The target is the reductase component of 4-hydroxyphenylacetate 3-monooxygenase from Komagataeibacter saccharivorans.

Target sequence: MTDTNPLKKKFLDAMRSVATPVSVVTTDGPGGRFGLTVSSFNSVSADPPVISVCINQRSPMIAALARNGRMNVNVLTETGGEIASVFAGQAGRFSAFDFACATWARDDAGLPVLDDALSTFSCAITATIPTGSHMVFLCAVESVNSRDAHTLLHYRREFCRPVSILSH

Starting minibinder, 67 residues: GRSPEQLERLEIAKNWFVYTVNEQPDAGMTEEQLRRMFRAIARNVGLGGLTEEQFEEQYAEAMSQVN

Backbone model:
Amino acid sequence: MTDTNPLKKKFLDAMRSVATPVSVVTTDGPGGRFGLTVSSFNSVSADPPVISVCINQRSPMIAALARNGRMNVNVLTETGGEIASVFAGQAGRFSAFDFACATWARDDAGLPVLDDALSTFSCAITATIPTGSHMVFLCAVESVNSRDAHTLLHYRREFCRPVSILSH
Amino acid sequence: GRSPEQLERLEIAKNWFVYTVNEQPDAGMTEEQLRRMFRAIARNVGLGGLTEEQFEEQYAEAMSQVN
């Protein structure tokens, strides 16, 4: 049955037109090795460096992160659509959640780092805040790797890439 | 007879699988795709060494929990 709350519908419709970068949250430890595609990565503070990620409270990633205490946020490049789909739970060439879809390194804490990421933020989780349907994770950033590439965007239910408006 | 750690990881894998399937009721996944997904999830929680019989038992239990 479709939810008939008019504000929720308007909210979701509006949010589809807000382009967001696409990331894969990765974790490993006592709670297991997991990856989950999110579009909720955001900067909170530069001094000290803090990011936030919002994850559906029903997601099993919640329990994994609680047990592991750490996450990496792997921001995807424009060529990362297949990786995004796999960690969003969609099957294709690879099974959903199959790490074989990409090449991974490990950081000092032993968590997966996506070799082809635009950037990876390696983090300790410092706070969790339940908010409506989602849990907000506040994460202290301990290291960042990045490279010069274009980010993958999600916009109007499609994967997109940025294009400069002032290009010649 | 499995260890408490193995039992916990089995429950994590089944819950993850059930959640993922229930959130995509119109995905049209084949039985083969569903099995491969469960194997990937099981490997991720450290259960890559299940026998085929153990796998099918856990998969059947997980599928019984899908809406």

All structures and binding outcomes described here are computed predictions, not measurements.

## Mutant 1: Ile41Tyr and Val45Phe

Two positions in the binder's second helix become aromatic: Ile41, which rests against target Phe97, and Val45, which meets target Phe34. The mutant ranks lower than the starting design, which remains the baseline. The model cannot place it reliably. The larger rings may crowd the target's phenylalanines, although neither mutation is tested alone.

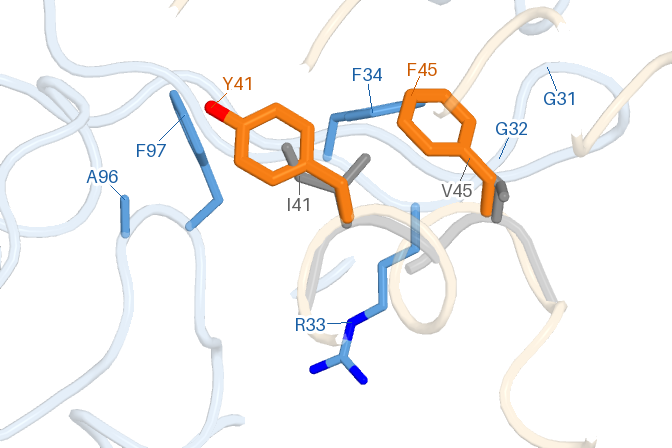
Ile41Tyr and Val45Phe overlaid on the earlier pose near target Phe34 and Phe97, with old side chains gray, new ones orange and target residues blue. Only one of the repeated predictions is pictured each time, with dashes for its possible hydrogen bonds; a bond that most other predictions lack is treated as absent in the text.

## Mutant 2: Asn15Leu

Asn15, in the binder's first helix, only grazes target Pro60. With leucine there, the prediction is essentially unchanged, and the baseline stands. Leucine makes the same marginal contact, so its added hydrophobicity probably finds little surface to bury.

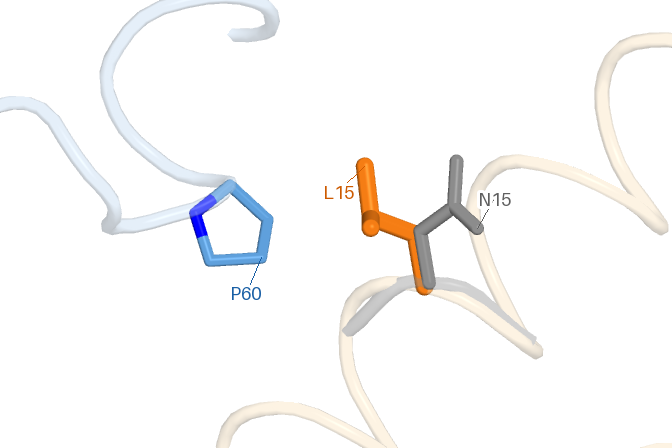
Asn15Leu beside target Pro60.

## Mutant 3: Ile41Val

Ile41Val removes one carbon from the binder side chain lying against target Phe97. This mutant comes out far ahead in the prediction and becomes the baseline. Val41 merely brushes target Phe34, while binder Ile12 gains contact with target Gly31 and binder Arg36 loses its backbone hydrogen bond to target Ser95. These contacts do not readily explain so large a gain, though a smaller residue may ease crowding around target Phe97, which the binder's bulky Trp16 also touches.

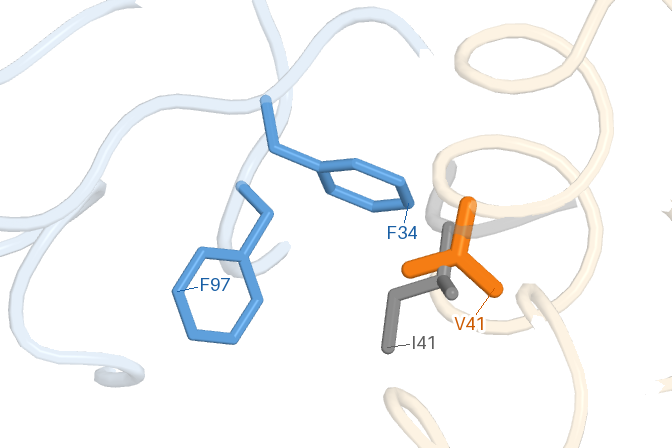
Ile41Val with target Phe34 and Phe97.

## Mutant 4: Asn44Arg

Arginine replaces Asn44 in the binder's second helix. The asparagine forms a backbone-to-backbone hydrogen bond with target Arg33, bonds to the backbone of target Phe97, and nestles against target Arg33, Phe34 and Phe99. The mutant is a much poorer predicted binder and is dropped.

Arg44 contacts only target Phe97, and the binder shifts. It gains contacts with target Asn56, Ala88 and Arg157, but its Glu8 loses a salt bridge to target Arg67 and its Ile12 leaves target Gly31 and Phe34. The long, charged side chain probably cannot fit where the compact amide sat.

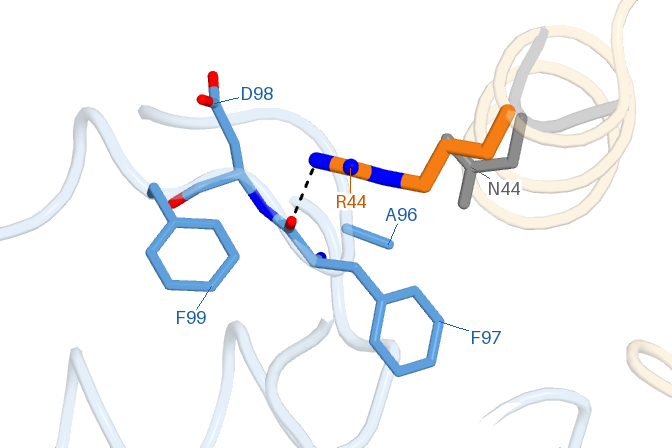
Asn44Arg near target Phe97, Asp98 and Phe99, with the old binder overlaid on the new pose.

## Mutant 5: Met37Glu

Met37Glu puts a negative charge at a second-helix position that leans on target Ala96. By the model, the mutant is far less likely to bind, so methionine stays. Glu37 touches target Ser95 and hydrogen-bonds to the Ala96 backbone, but binder Tyr19 and Ala40 lose contact with target Arg58 and Asp98, respectively. The new bond may not repay the cost of partly burying a carboxylate near the target's acidic Asp98.

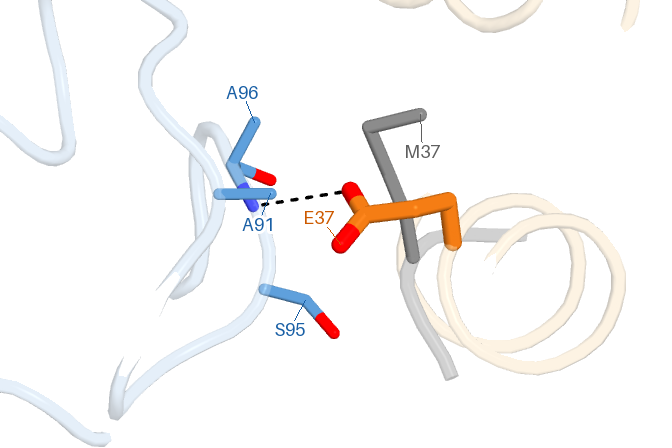
Met37Glu with target Ala91, Ser95 and Ala96.

## Mutant 6: Gln24Met and Ala40Gly

Methionine replaces Gln24, a binder loop residue that hydrogen-bonds to the backbone of target Gly89, and glycine replaces Ala40, a second-helix residue against target Asp98. The pair ranks much lower and is not kept. No dependable binding arrangement emerges. Methionine lacks the amide's hydrogen-bonding groups, while glycine removes a methyl group and tends to destabilize helices, so either could contribute.

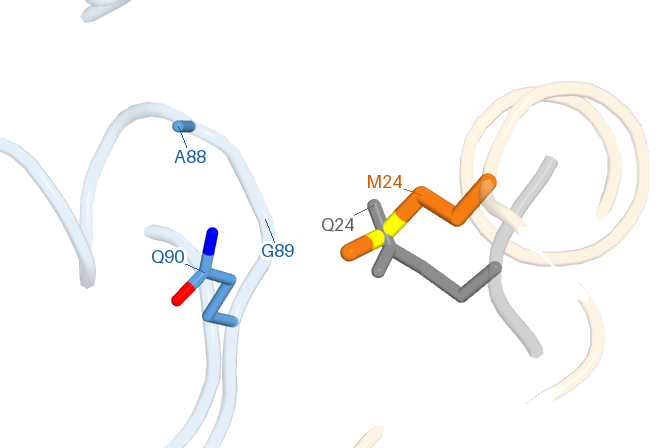
Gln24Met beside target Ala88, Gly89 and Gln90.

## Mutant 7: Arg36His and Asn44Val

In the binder's second helix, Arg36, now only skimming target Ser95, becomes histidine, and Asn44, which links the backbones of target Arg33 and Phe97, becomes valine. The prediction puts this mutant far behind, leaving the baseline unchanged. Its placement is uncertain. Valine's lack of side-chain hydrogen bonding is a plausible cause, but the histidine's effect cannot be separated.

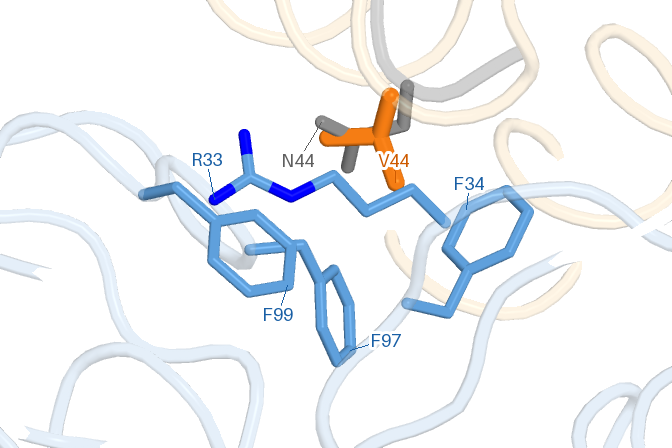
Asn44Val overlaid on the earlier pose among target Arg33, Phe34, Phe97 and Phe99.

## Mutant 8: Ile12Val

Ile12Val shortens a first-helix side chain that touches target Gly31 and Phe34. The result is a poorer predicted binder, and isoleucine is retained. Val12 still meets target Phe34 but no longer reaches Gly31, suggesting that the extra carbon fills useful space.

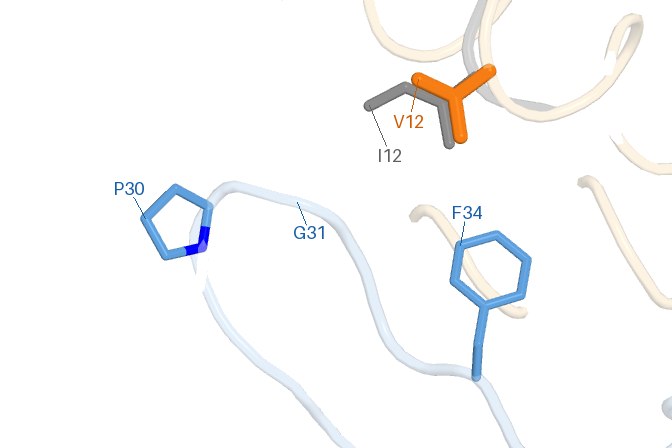
Ile12Val with target Pro30, Gly31 and Phe34.

## Mutant 9: Tyr19Phe and Asn44Tyr

Tyr19Phe removes the hydroxyl from a first-helix ring lying along target Arg58, Ser59 and Pro60, while Asn44Tyr replaces the amide between target Arg33 and Phe97. Together they rank far lower, and both are discarded. The model finds no convincing complex. A ring at position 44 may be too large, although the lost hydroxyl could also matter.

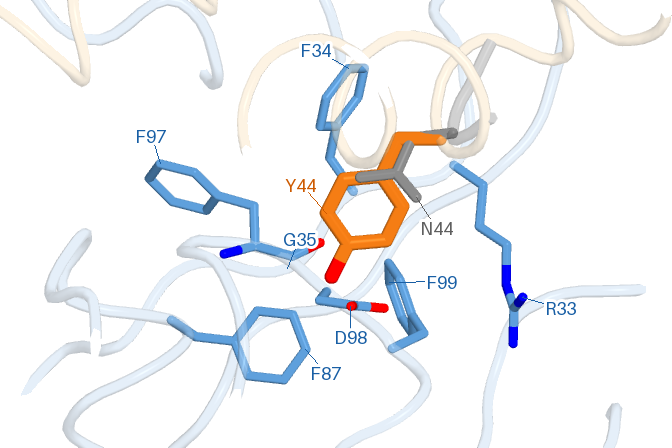
Asn44Tyr overlaid on the earlier pose near target Arg33, Phe34, Phe87, Phe97 and Phe99.

## Mutant 10: Trp16Asp and Asn44Trp

Aspartate replaces Trp16, which extends from the binder's first helix to target Phe34, Pro60, Met61 and Phe97. Tryptophan replaces binder Asn44, the partner of the target's Arg33 and Phe97 backbones. Binding is much less likely by the model, and the baseline holds. No contacts can be assigned with confidence. A charge in a hydrophobic patch and a bulky ring in a close polar fit are both plausible liabilities.

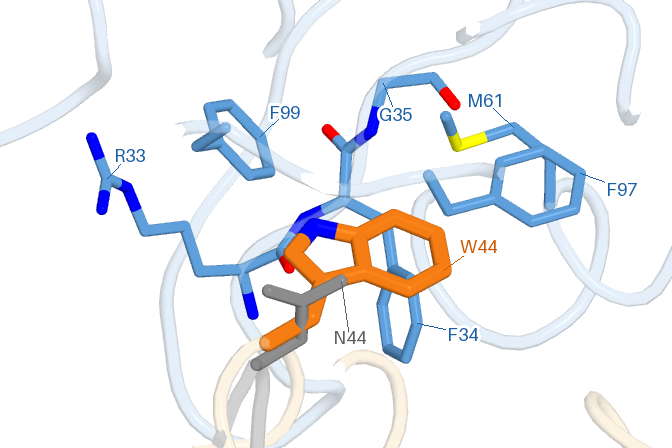
Asn44Trp overlaid on the earlier pose near target Arg33, Phe34, Met61, Phe97 and Phe99.

## Mutant 11: Ala40Ser

Ala40Ser adds a hydroxyl to the small binder residue adjoining target Asp98. The mutant comes out far behind in the prediction, so alanine remains. Ser40 trades that contact for a hydrogen bond to the backbone of target Ala96. This modest change hardly explains the size of the loss, though stripping water from a hydroxyl in a tight space may be costly.

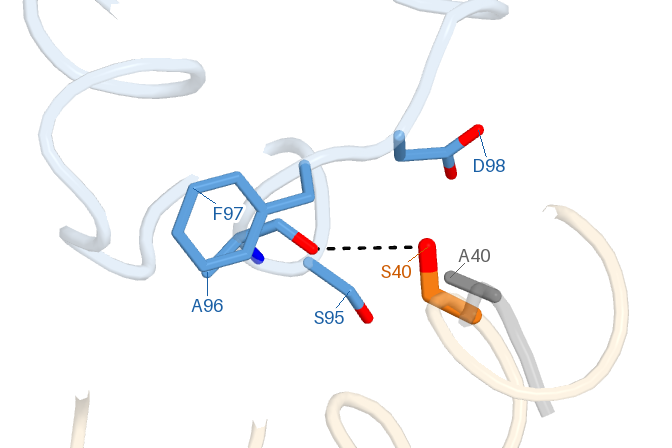
Ala40Ser beside target Ser95, Ala96, Phe97 and Asp98.

## Mutant 12: Trp16His

Trp16His places a smaller, more polar ring where the binder meets target Phe34, Pro60, Met61 and Phe97. This is a better predicted binder and becomes the baseline, carrying Val41 with it.

His16 keeps all those partners except Met61. Binder Met37 and Val41 now reach target Phe97, and binder Gln33 reaches target Ala91. In exchange, binder Ile12 leaves target Gly31, and binder Asn44 and Val45 leave target Phe34. The smaller ring may let the second helix settle against the target loop bearing Phe97.

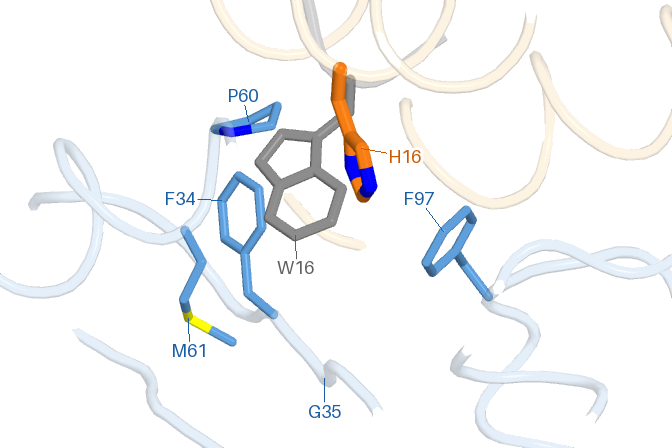
Trp16His among target Phe34, Pro60, Met61 and Phe97.

## Mutant 13: Met29Tyr and Val41Ile

Tyrosine replaces Met29, a binder loop residue in faint contact with target Gly89 and Ala91, and binder Val41, against target Phe97, reverts to isoleucine. The mutant ranks higher, and both mutations enter the baseline.

Tyr29 hydrogen-bonds to the backbone of target Gly89, while binder Gln24 gives up that bond and engages target Ala88. Ile41 retains contact with target Phe97, which binder Met37 loses. The tyrosine may secure the loop, and isoleucine may fit more easily alongside His16 than Trp16, but neither mutation can be credited alone.

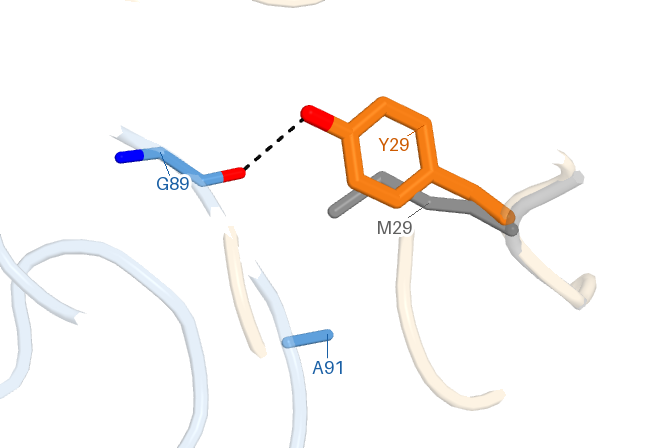
Met29Tyr with target Gly89 and Ala91.

## Mutant 14: Asn44Asp

Asn44Asp turns an amide into a similarly sized carboxylate. In the baseline, binder Asn44 bonds to the backbones of target Arg33 and Phe97, makes a further hydrogen bond to Arg33, and lies against target Arg33 and Phe99. The model rates the mutant far less likely to bind, and it is set aside. Its position on the target is unresolved. Aspartate's side chain cannot donate a hydrogen bond to a backbone carbonyl, suggesting that this site needs the amide's chemistry as well as its size.

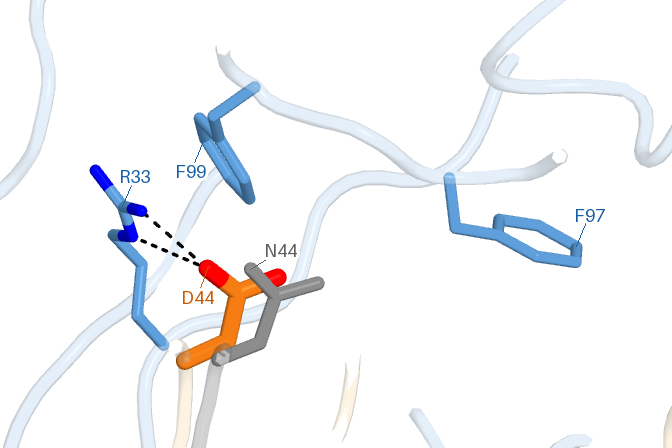
Asn44Asp with target Arg33, Phe97 and Phe99.

## Mutant 15: Arg9His

Histidine replaces Arg9, which hydrogen-bonds from the binder's first helix to the backbone of target Pro30. The two designs rank about level, and arginine stays. His9 bonds to the same backbone, so either donor appears adequate.

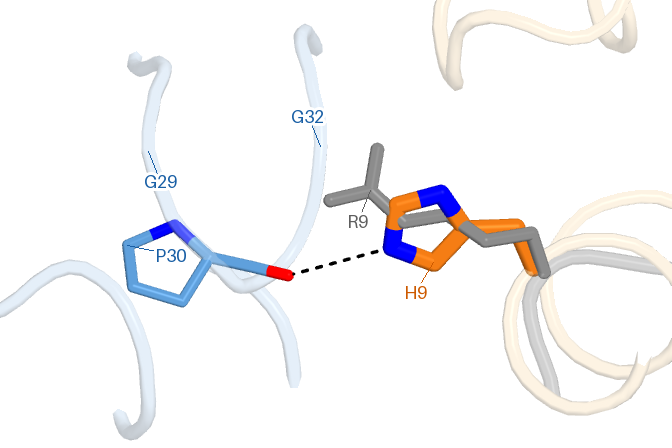
Arg9His near target Gly29, Pro30 and Gly32.

## Mutant 16: His16Trp and Gln24Asn

Binder His16, against target Phe34, Pro60 and Phe97, reverts to tryptophan, and binder Gln24, bonded to the backbone of target Ala88, shortens to asparagine. The combination falls behind in the prediction and is not carried forward. Trp16 regains target Met61, but Asn24 scarcely reaches target Ala88, and binder Asn44 loses its packing and additional hydrogen bond with target Arg33. This agrees with the earlier preference for histidine, although the shorter amide may share responsibility.

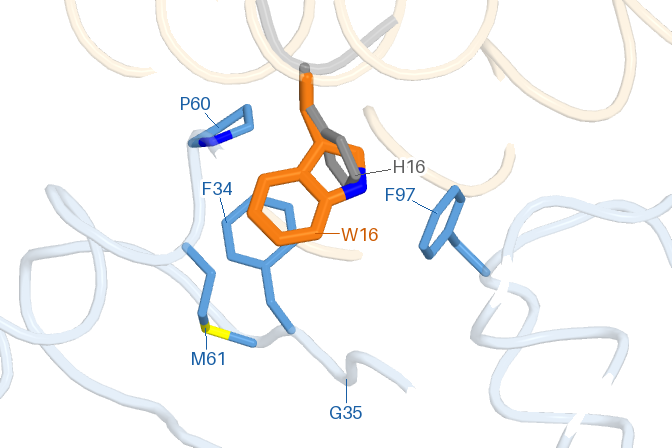
His16Trp among target Phe34, Pro60, Met61 and Phe97.

## Mutant 17: His16Val

His16Val substitutes a short, branched side chain for the binder ring touching target Phe34, Pro60 and Phe97. A far poorer predicted binder results, so histidine is kept. The model offers no trustworthy placement. Valine probably lacks the reach and flat face needed to span this patch.

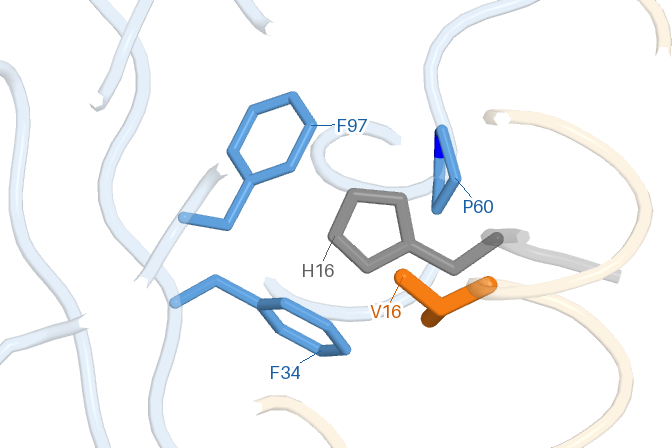
His16Val with target Phe34, Pro60 and Phe97.

## What the predictions favor

The best design is mutant 13, which ranks far above the start and has a confidently predicted interface. Because position 41 returns to isoleucine, its only net mutations are Trp16His and Met29Tyr.

Final sequence: GRSPEQLERLEIAKNHFVYTVNEQPDAGYTEEQLRRMFRAIARNVGLGGLTEEQFEEQYAEAMSQVN

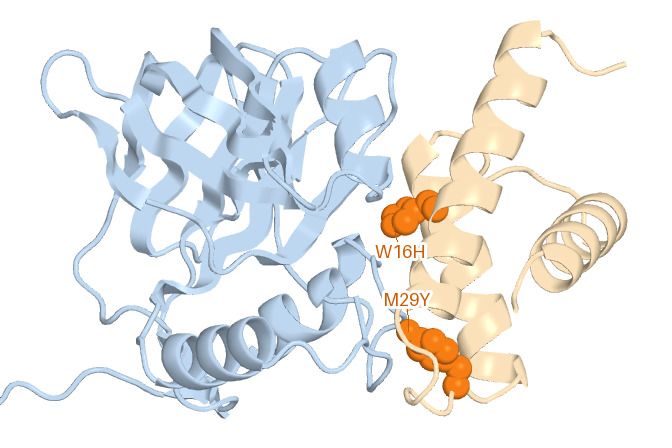
The whole final complex, with the target pale blue, the binder pale orange and the side chains that differ from the start as orange spheres.

The predictions favor closely fitted packing around target Phe34 and Phe97, supplied by binder Ile12, His16, Thr20, Ile41 and Val45. Position 12 prefers isoleucine to valine, and position 16 prefers a ring, with histidine ahead of tryptophan. Position 41 suits an aliphatic residue whose best size may depend on that ring.

Along the target's loops, the model favors asparagine at binder position 44, where every mutant carrying a replacement ranks far lower, together with small, nonpolar Ala40 and uncharged Met37. In the best design, binder Gln24 and Tyr29 add hydrogen bonds to the target backbone, and binder Tyr19 covers target Arg58 to Pro60. Binder Glu8, Glu23 and Arg43 form modelled salt bridges with target Arg67, Arg58 and Asp98, respectively, though their contributions are untested. Binder positions 9 and 15 tolerate the substitutions tried.

The predictions argue against replacing the binder's Asn44, removing the ring at 16, introducing aromatics at 41 and 45 together, and placing glutamate at 37 or serine at 40, even though each of those last two adds a hydrogen bond.